# Design review: a minibinder against an EFTu/EF1A C-terminal domain protein

The starting design is a 75-residue minibinder that lays two helices against its target, a translation elongation factor EFTu/EF1A C-terminal domain-containing protein from Bacillota.

Target sequence: MYPDIKARIKLNESRKGPVYSGYRPAHKIKNNYLTTGQHQYIGTDKLMPGEETLGTITFISPEHYPQTLTVGQRIEFSEGRTIVGEALVIDIYNELLKKNSSNQAKN

Starting design: SELENAREGIRAVERYYAELLEEQAEINRRFAGEGSPEAEQAREDISNALANAEVIRSLLEERRERLEAEEAAAQ

Predicted complex (target, then binder):
Amino acid sequence: MYPDIKARIKLNESRKGPVYSGYRPAHKIKNNYLTTGQHQYIGTDKLMPGEETLGTITFISPEHYPQTLTVGQRIEFSEGRTIVGEALVIDIYNELLKKNSSNQAKN
Amino acid sequence: SELENAREGIRAVERYYAELLEEQAEINRRFAGEGSPEAEQAREDISNALANAEVIRSLLEERRERLEAEEAAAQ
């Protein structure tokens, strides 16, 4: 399994307890669209509330939201409807998910 | 279209949910009757994954219903 992105992943202090590699929260990949992504943390097996670490994220169906991501973008992730953290996109390995220059134009 | 996107998203999450149910069954077989920290974490992780997938499906269903209503009203 190849990851879709590399990200700096932060877990909110308000979440009760740590999460571990394999964690599969919902990600707000674009406005009004949530999708499951699986986390793999780099250099550690767990992420404590309030901590951040480098990791990768693999989404379940990237073909349904192509060209949605740019480096530097922040993606909220949630358990149910409760936002429990965010991922700052550092690198996009799956080219399908990259916004390109023509699609990134403001107008 | 946004409506086609919502419908495809629902099918994708339903397939994933079926995969999660199979994983849950495997976890239950692997750790049958076991109360170890490893067993409890595996059960919690799959339960959370299932719950999150259900929320995603529910939101996509709401989105699909809204888009269908908007399309009908425009006719």

On binder helix 1, Glu8 meets target His64, Tyr16 covers target Thr36 and Ile60, and Glu23 forms a salt bridge with target Arg24. On helix 2, Asn52 hydrogen-bonds to the target backbone at Arg24 and Gly80, while Ile56, Leu59 and Leu60 line the target strand from Tyr33 to Thr36. All structures here are models, and every effect on binding is computed from them, not measured. Each mutant is compared with its parent, the best design so far.

## I46L and E62K

If I46L and E62K are made, the binder is predicted to bind about equally well, and the parent stays. Binder residue 46 only grazes target Arg24, whether isoleucine or leucine. Reversing the charge of binder Glu62 removes its salt bridge with target Arg81, so that pair probably contributes little.

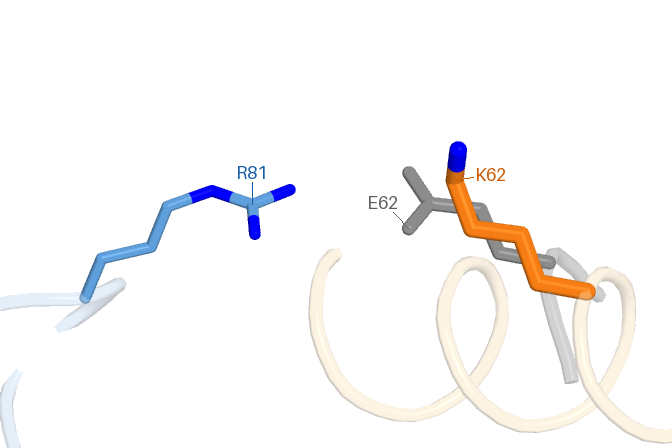
E62K beside target Arg81, with the old side chain gray, the new one orange and the target's residues blue. The close-ups each come from a single predicted structure, whose polar contacts are dashed; the discussion ignores those that don't recur across predictions.

## A12I

A12I greatly improves predicted binding, and this mutant becomes the parent. Binder Ala12 hardly reaches target Ser61 and His64, whereas isoleucine rests against Ser61. Binder Asn5 gains packing and a hydrogen bond to the backbone of target His64, and binder Asn52 now meets target Pro25. The larger nonpolar side chain probably fills a gap and seats helix 1.

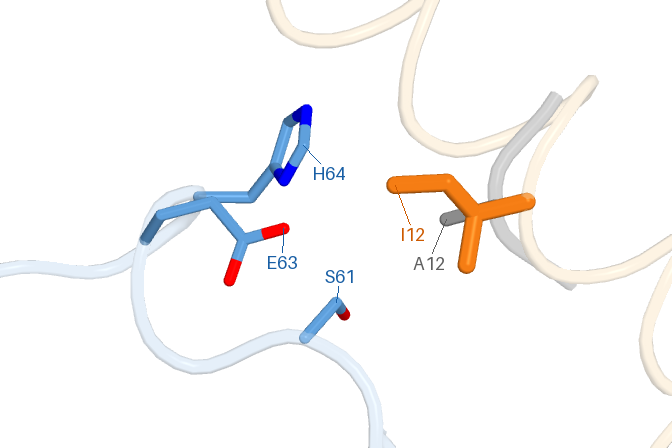
A12I with target Ser61, Glu63 and His64.

## D45M and I56V

The computed effect of D45M with I56V is favorable, and both carry forward. Binder Asp45 has no lasting partner, but methionine lies against target Tyr20 and Gly22, a surface suited to a flexible, nonpolar chain. Binder Val56 keeps target Ala26, Leu34 and Thr35 while giving up Thr36. Binder Asn48 also gains packing against target Glu79. Met45 is a plausible source of the gain, but neither change is tested alone.

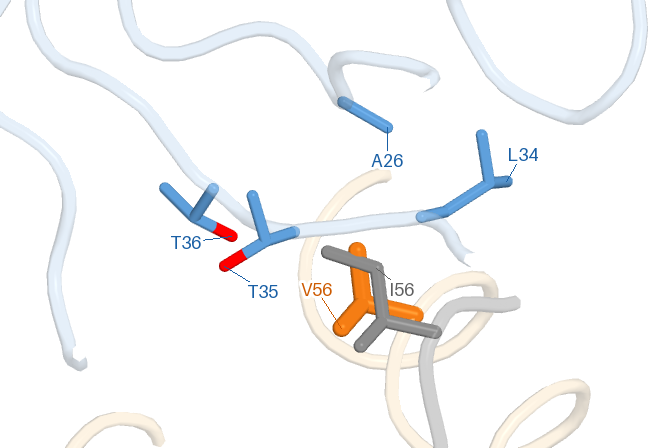
I56V with target Ala26, Leu34, Thr35 and Thr36.

## N5F and N48S

Bottom line on N5F with N48S: poorer predicted binding, so neither is kept. Binder Phe5 spreads over target Lys30, Tyr33, His64 and Tyr65. However, the shorter binder Ser48 loses its hydrogen bond and packing with target Glu79, and binder Val56 slips off target Ala26 and Thr35. The losses along helix 2 may outweigh the ring's new contacts.

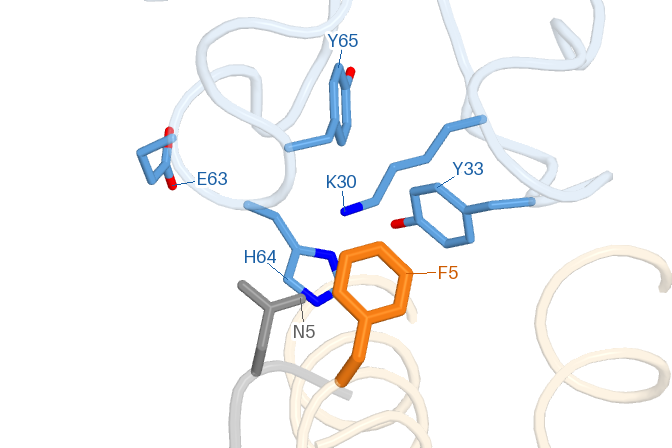
N5F with target Lys30, Tyr33, His64 and Tyr65.

## R63W

Predicted affinity for the R63W mutant goes down sharply, and the parent stays. Tryptophan preserves binder Arg63's contact with target Tyr33 and removes a positive charge near target Lys30, so local chemistry does not explain the drop. Binder Asn5 loses its hold on target His64, suggesting that the bulky ring disturbs the neighboring helix.

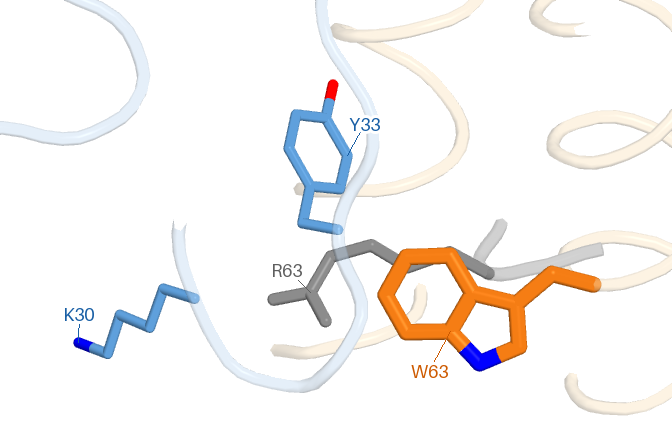
R63W with target Lys30 and Tyr33.

## V56N

If V56N is made, the binder is expected to bind far worse, so valine stays. Binder Asn56 hydrogen-bonds to the backbone of target Leu34 but loses valine's packing against target Ala26 and Thr35. Binder Met45 also leaves target Tyr20. The new bond probably cannot repay the cost of burying a polar amide.

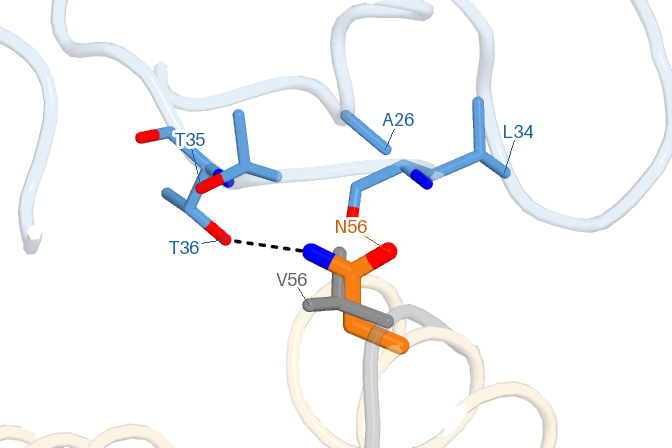
V56N with target Ala26, Leu34, Thr35 and Thr36.

## M45Y

M45Y greatly weakens modelled binding and is dropped. Tyrosine retains methionine's contacts with target Tyr20 and Gly22, reaches target Tyr23, and hydrogen-bonds to the Tyr20 backbone. Binder Asn48 loses packing against target Glu79. These contacts hardly explain so large a fall, though a rigid ring may fit less easily than methionine.

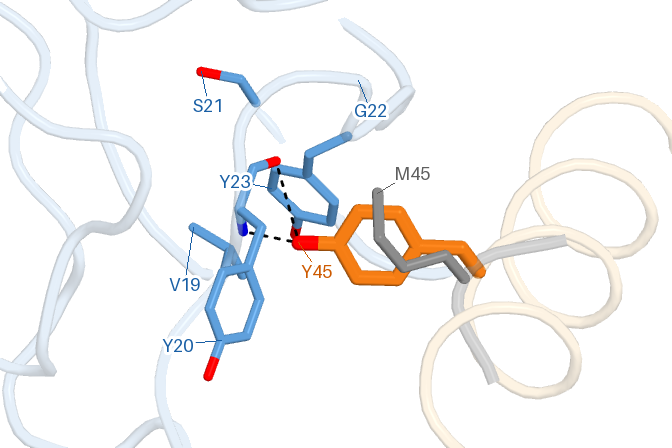
M45Y with target Val19 through Tyr23.

## N52R

The predicted effect of N52R is strongly unfavorable, and asparagine stays. Binder Asn52 rests on target Pro25 and bonds to the target backbone at Arg24 and Gly80. Arginine finds no stable contact, and the binder sits differently. It is probably too long for the space between these loops.

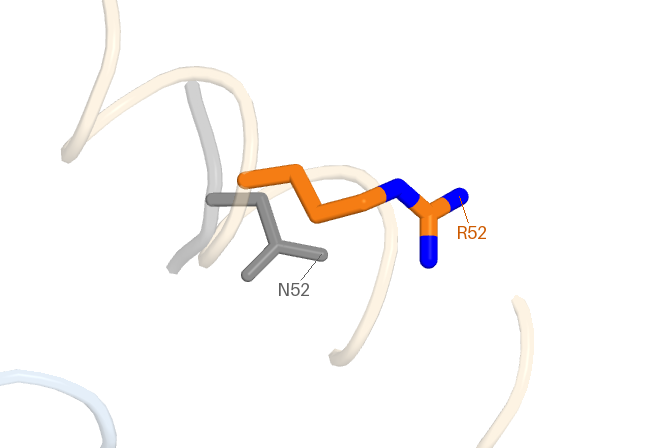
N52R, with the old binder laid onto the new pose and no target residue near enough to draw.

## N5Y and A53Q

Bottom line on N5Y with A53Q: much poorer predicted binding, and neither is kept. Binder Tyr5 still touches target His64 but lacks asparagine's bond to its backbone. Binder Gln53 hydrogen-bonds to target Thr36, which alanine only brushes, while adjacent binder Asn52 loses target Pro25. Either change could be responsible.

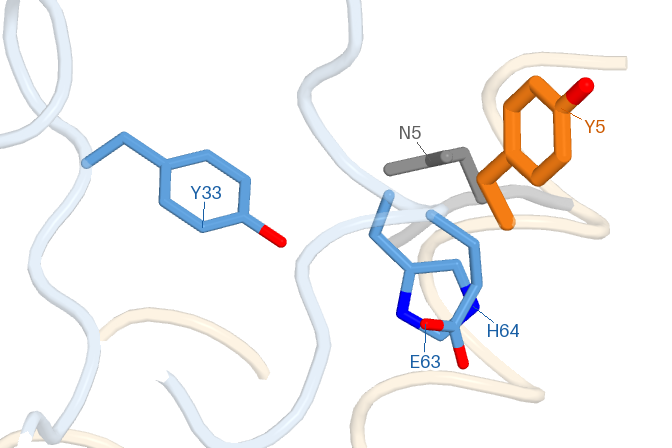
N5Y with target Tyr33, Glu63 and His64.

## N5S and R63Y

Predicted affinity for the mutant with N5S and R63Y goes down, leaving the parent in place. Binder Ser5 still hydrogen-bonds to target His64 but no longer packs against it. Binder residue 63 trades target Tyr33 for Asn32, and binder Asn52 loses its bond to target Gly80. The two effects cannot be separated.

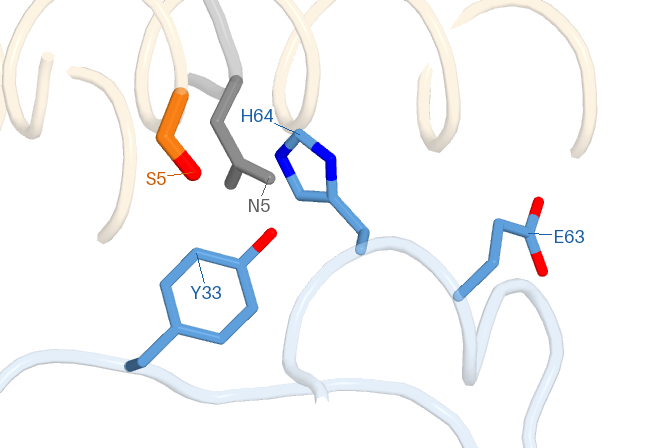
N5S with target Tyr33, Glu63 and His64.

## E8N and N52H

If E8N and N52H are made, the binder is predicted to bind far worse, so both are dropped. In the parent, Glu8 touches target His64 and Asn52 bonds to two target loops. The mutant cannot be placed reliably, so its contacts are unknown. N52R makes position 52 the likelier cause, without clearing E8N.

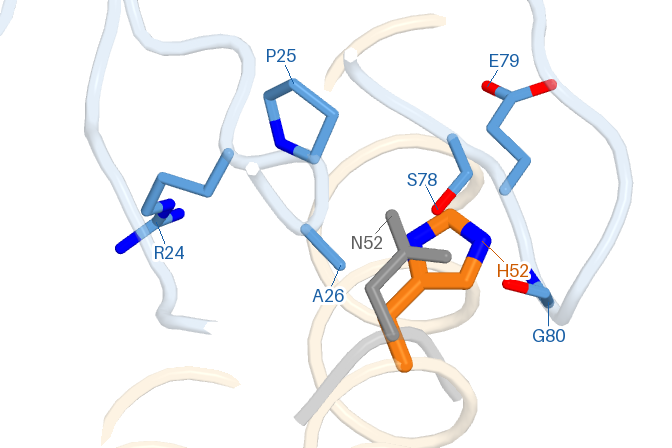
N52H laid onto the parent's pose, with target Arg24, Pro25, Glu79 and Gly80.

## N5Y

N5Y alone weakens predicted binding and is not kept. The hydrogen bond to the backbone of target His64 again disappears, as do the contacts of binder Val55 with target Gly80 and binder Glu62 with target Arg81. The same parent suffers more when A53Q is included, suggesting that glutamine adds a cost despite its hydrogen bond.

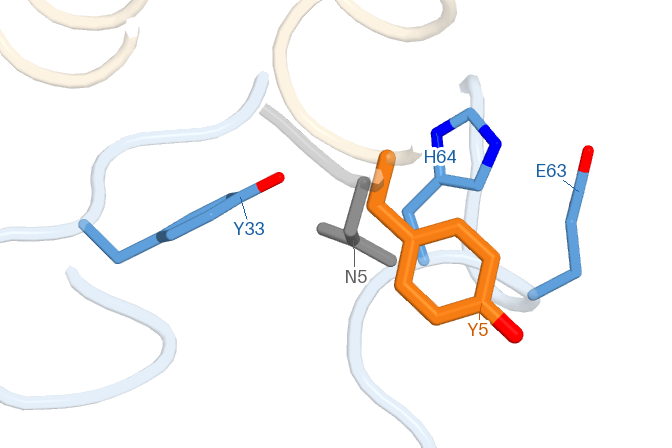
N5Y with target Tyr33, Glu63 and His64.

## Y16H and L59Q

The computed effect of Y16H with L59Q is favorable, and this mutant becomes the parent. Binder His16 keeps target Ile60 but releases Thr36, while binder Gln59 touches target Leu34 as leucine does. Binder Asn52 loses its bond to target Gly80 and takes over packing against target Glu79 from binder Asn48. The salt bridge to target Arg81 also goes. The contacts do not explain the gain, though more polar side chains may suit these sites if they are partly exposed.

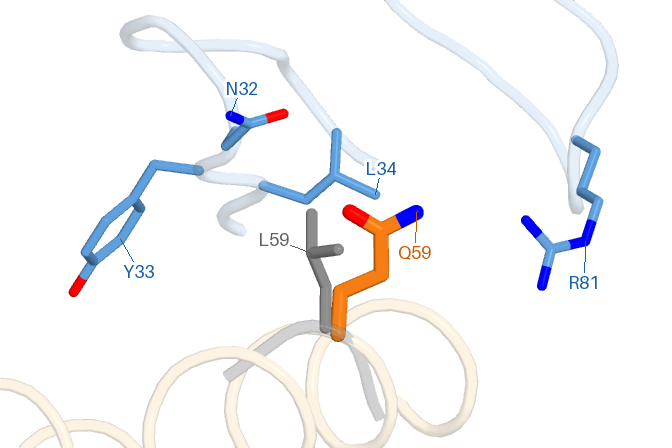
L59Q with target Asn32, Tyr33, Leu34 and Arg81.

## N52F

Bottom line on N52F: far poorer predicted binding, so the parent stays. No dependable binding arrangement emerges. Phenylalanine cannot reproduce asparagine's hydrogen bond to the backbone of target Arg24, and it is probably too large to fit beside target Pro25 and Glu79.

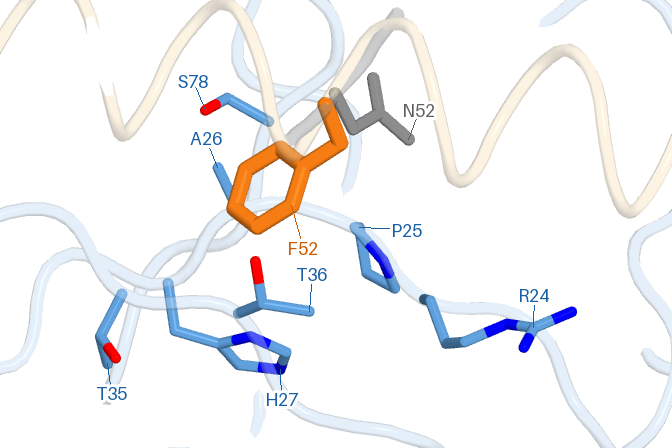
N52F laid onto the parent's pose, with target Arg24, Pro25, Ala26 and His27.

## A49L

Predicted affinity for the A49L mutant goes down steeply, and alanine stays. Binder Ala49 sits directly against target Arg24, whereas the mutant's placement is uncertain. The helix probably approaches this loop too closely to admit leucine.

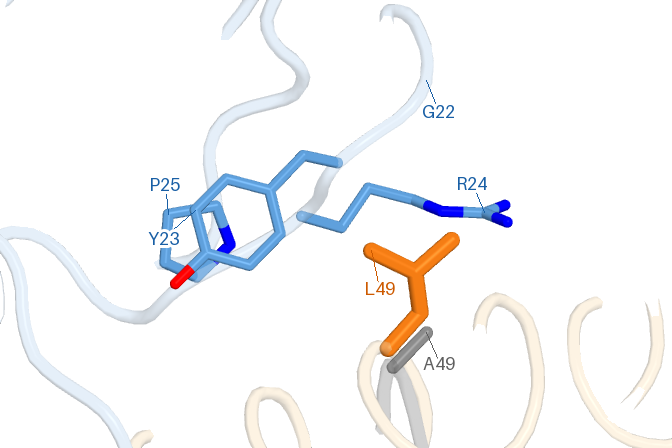
A49L laid onto the parent's pose, with target Gly22 through Pro25.

## N5Q

If N5Q is made, the binder is expected to bind worse, so asparagine stays. Glutamine keeps the bond to the backbone of target His64 but loses the packing there. It bonds to target Lys30 and lies against target Tyr33, which binder Arg63 no longer touches. The longer amide seems to trade useful packing for less valuable contacts.

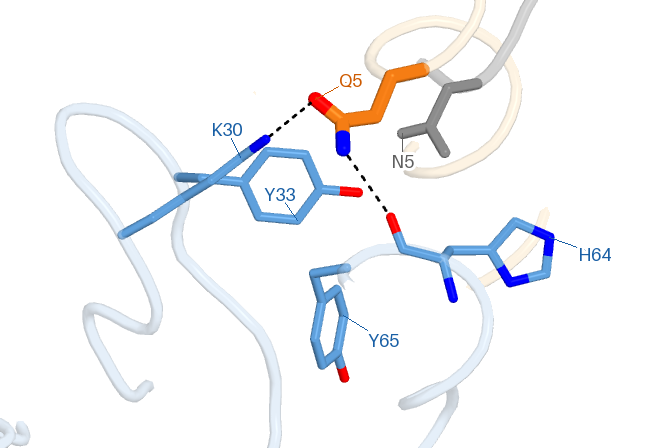
N5Q with target Lys30, Tyr33, His64 and Tyr65.

## E23D and N52Q

E23D with N52Q greatly weakens predicted binding, and neither is kept. Both parent residues engage target Arg24, Glu23 through its charge and Asn52 through its backbone. The mutant has no trustworthy placement. Each change preserves chemistry but alters length, so reach probably matters at one or both positions.

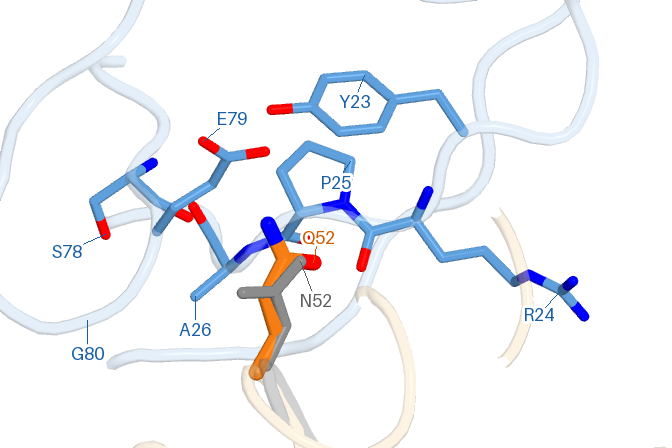
N52Q laid onto the parent's pose, with target Arg24, Pro25, Glu79 and Gly80.

## The resulting design

The best design carries A12I, Y16H, D45M, I56V and L59Q, and is predicted to bind far better than the starting design.

Final sequence: SELENAREGIRIVERHYAELLEEQAEINRRFAGEGSPEAEQAREMISNALANAEVVRSQLEERRERLEAEEAAAQ

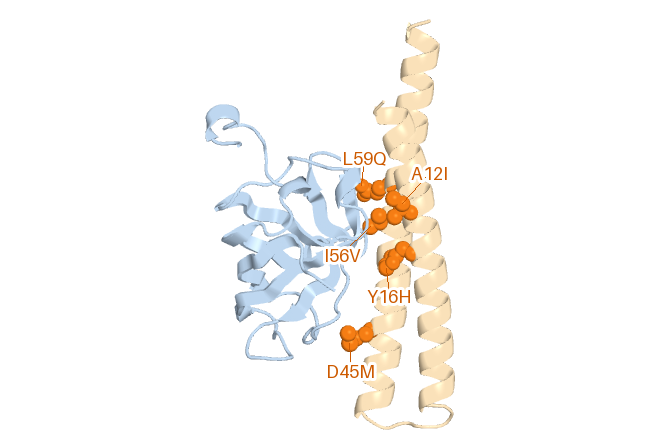
The whole complex, with the target pale blue, the binder pale orange and side chains that differ from the start as orange spheres.

The predictions favor a close fit to the target's Arg24 loop, with alanine at binder position 49 and asparagine at 52 bonding to the backbone. Every mutant that enlarges either fares far worse. They also favor nonpolar side chains of moderate size: binder Ile12 against target Ser61, the clearest single gain; binder Met45 against target Tyr20 and Gly22; and binder Val56 against target Ala26, Leu34 and Thr35.

Around these, the models prefer binder Asn5 at target His64 and binder Arg63 on target Tyr33. Binder His16 and Gln59 are supported only as a pair. Binder Glu23 and Asn48 keep polar links to target Arg24 and Glu79, though neither is tested alone, while the salt bridge to target Arg81 appears dispensable. The predictions argue against a polar amide at binder position 56 and aromatic rings at 5, 45, 52 and 63, even where they add contacts.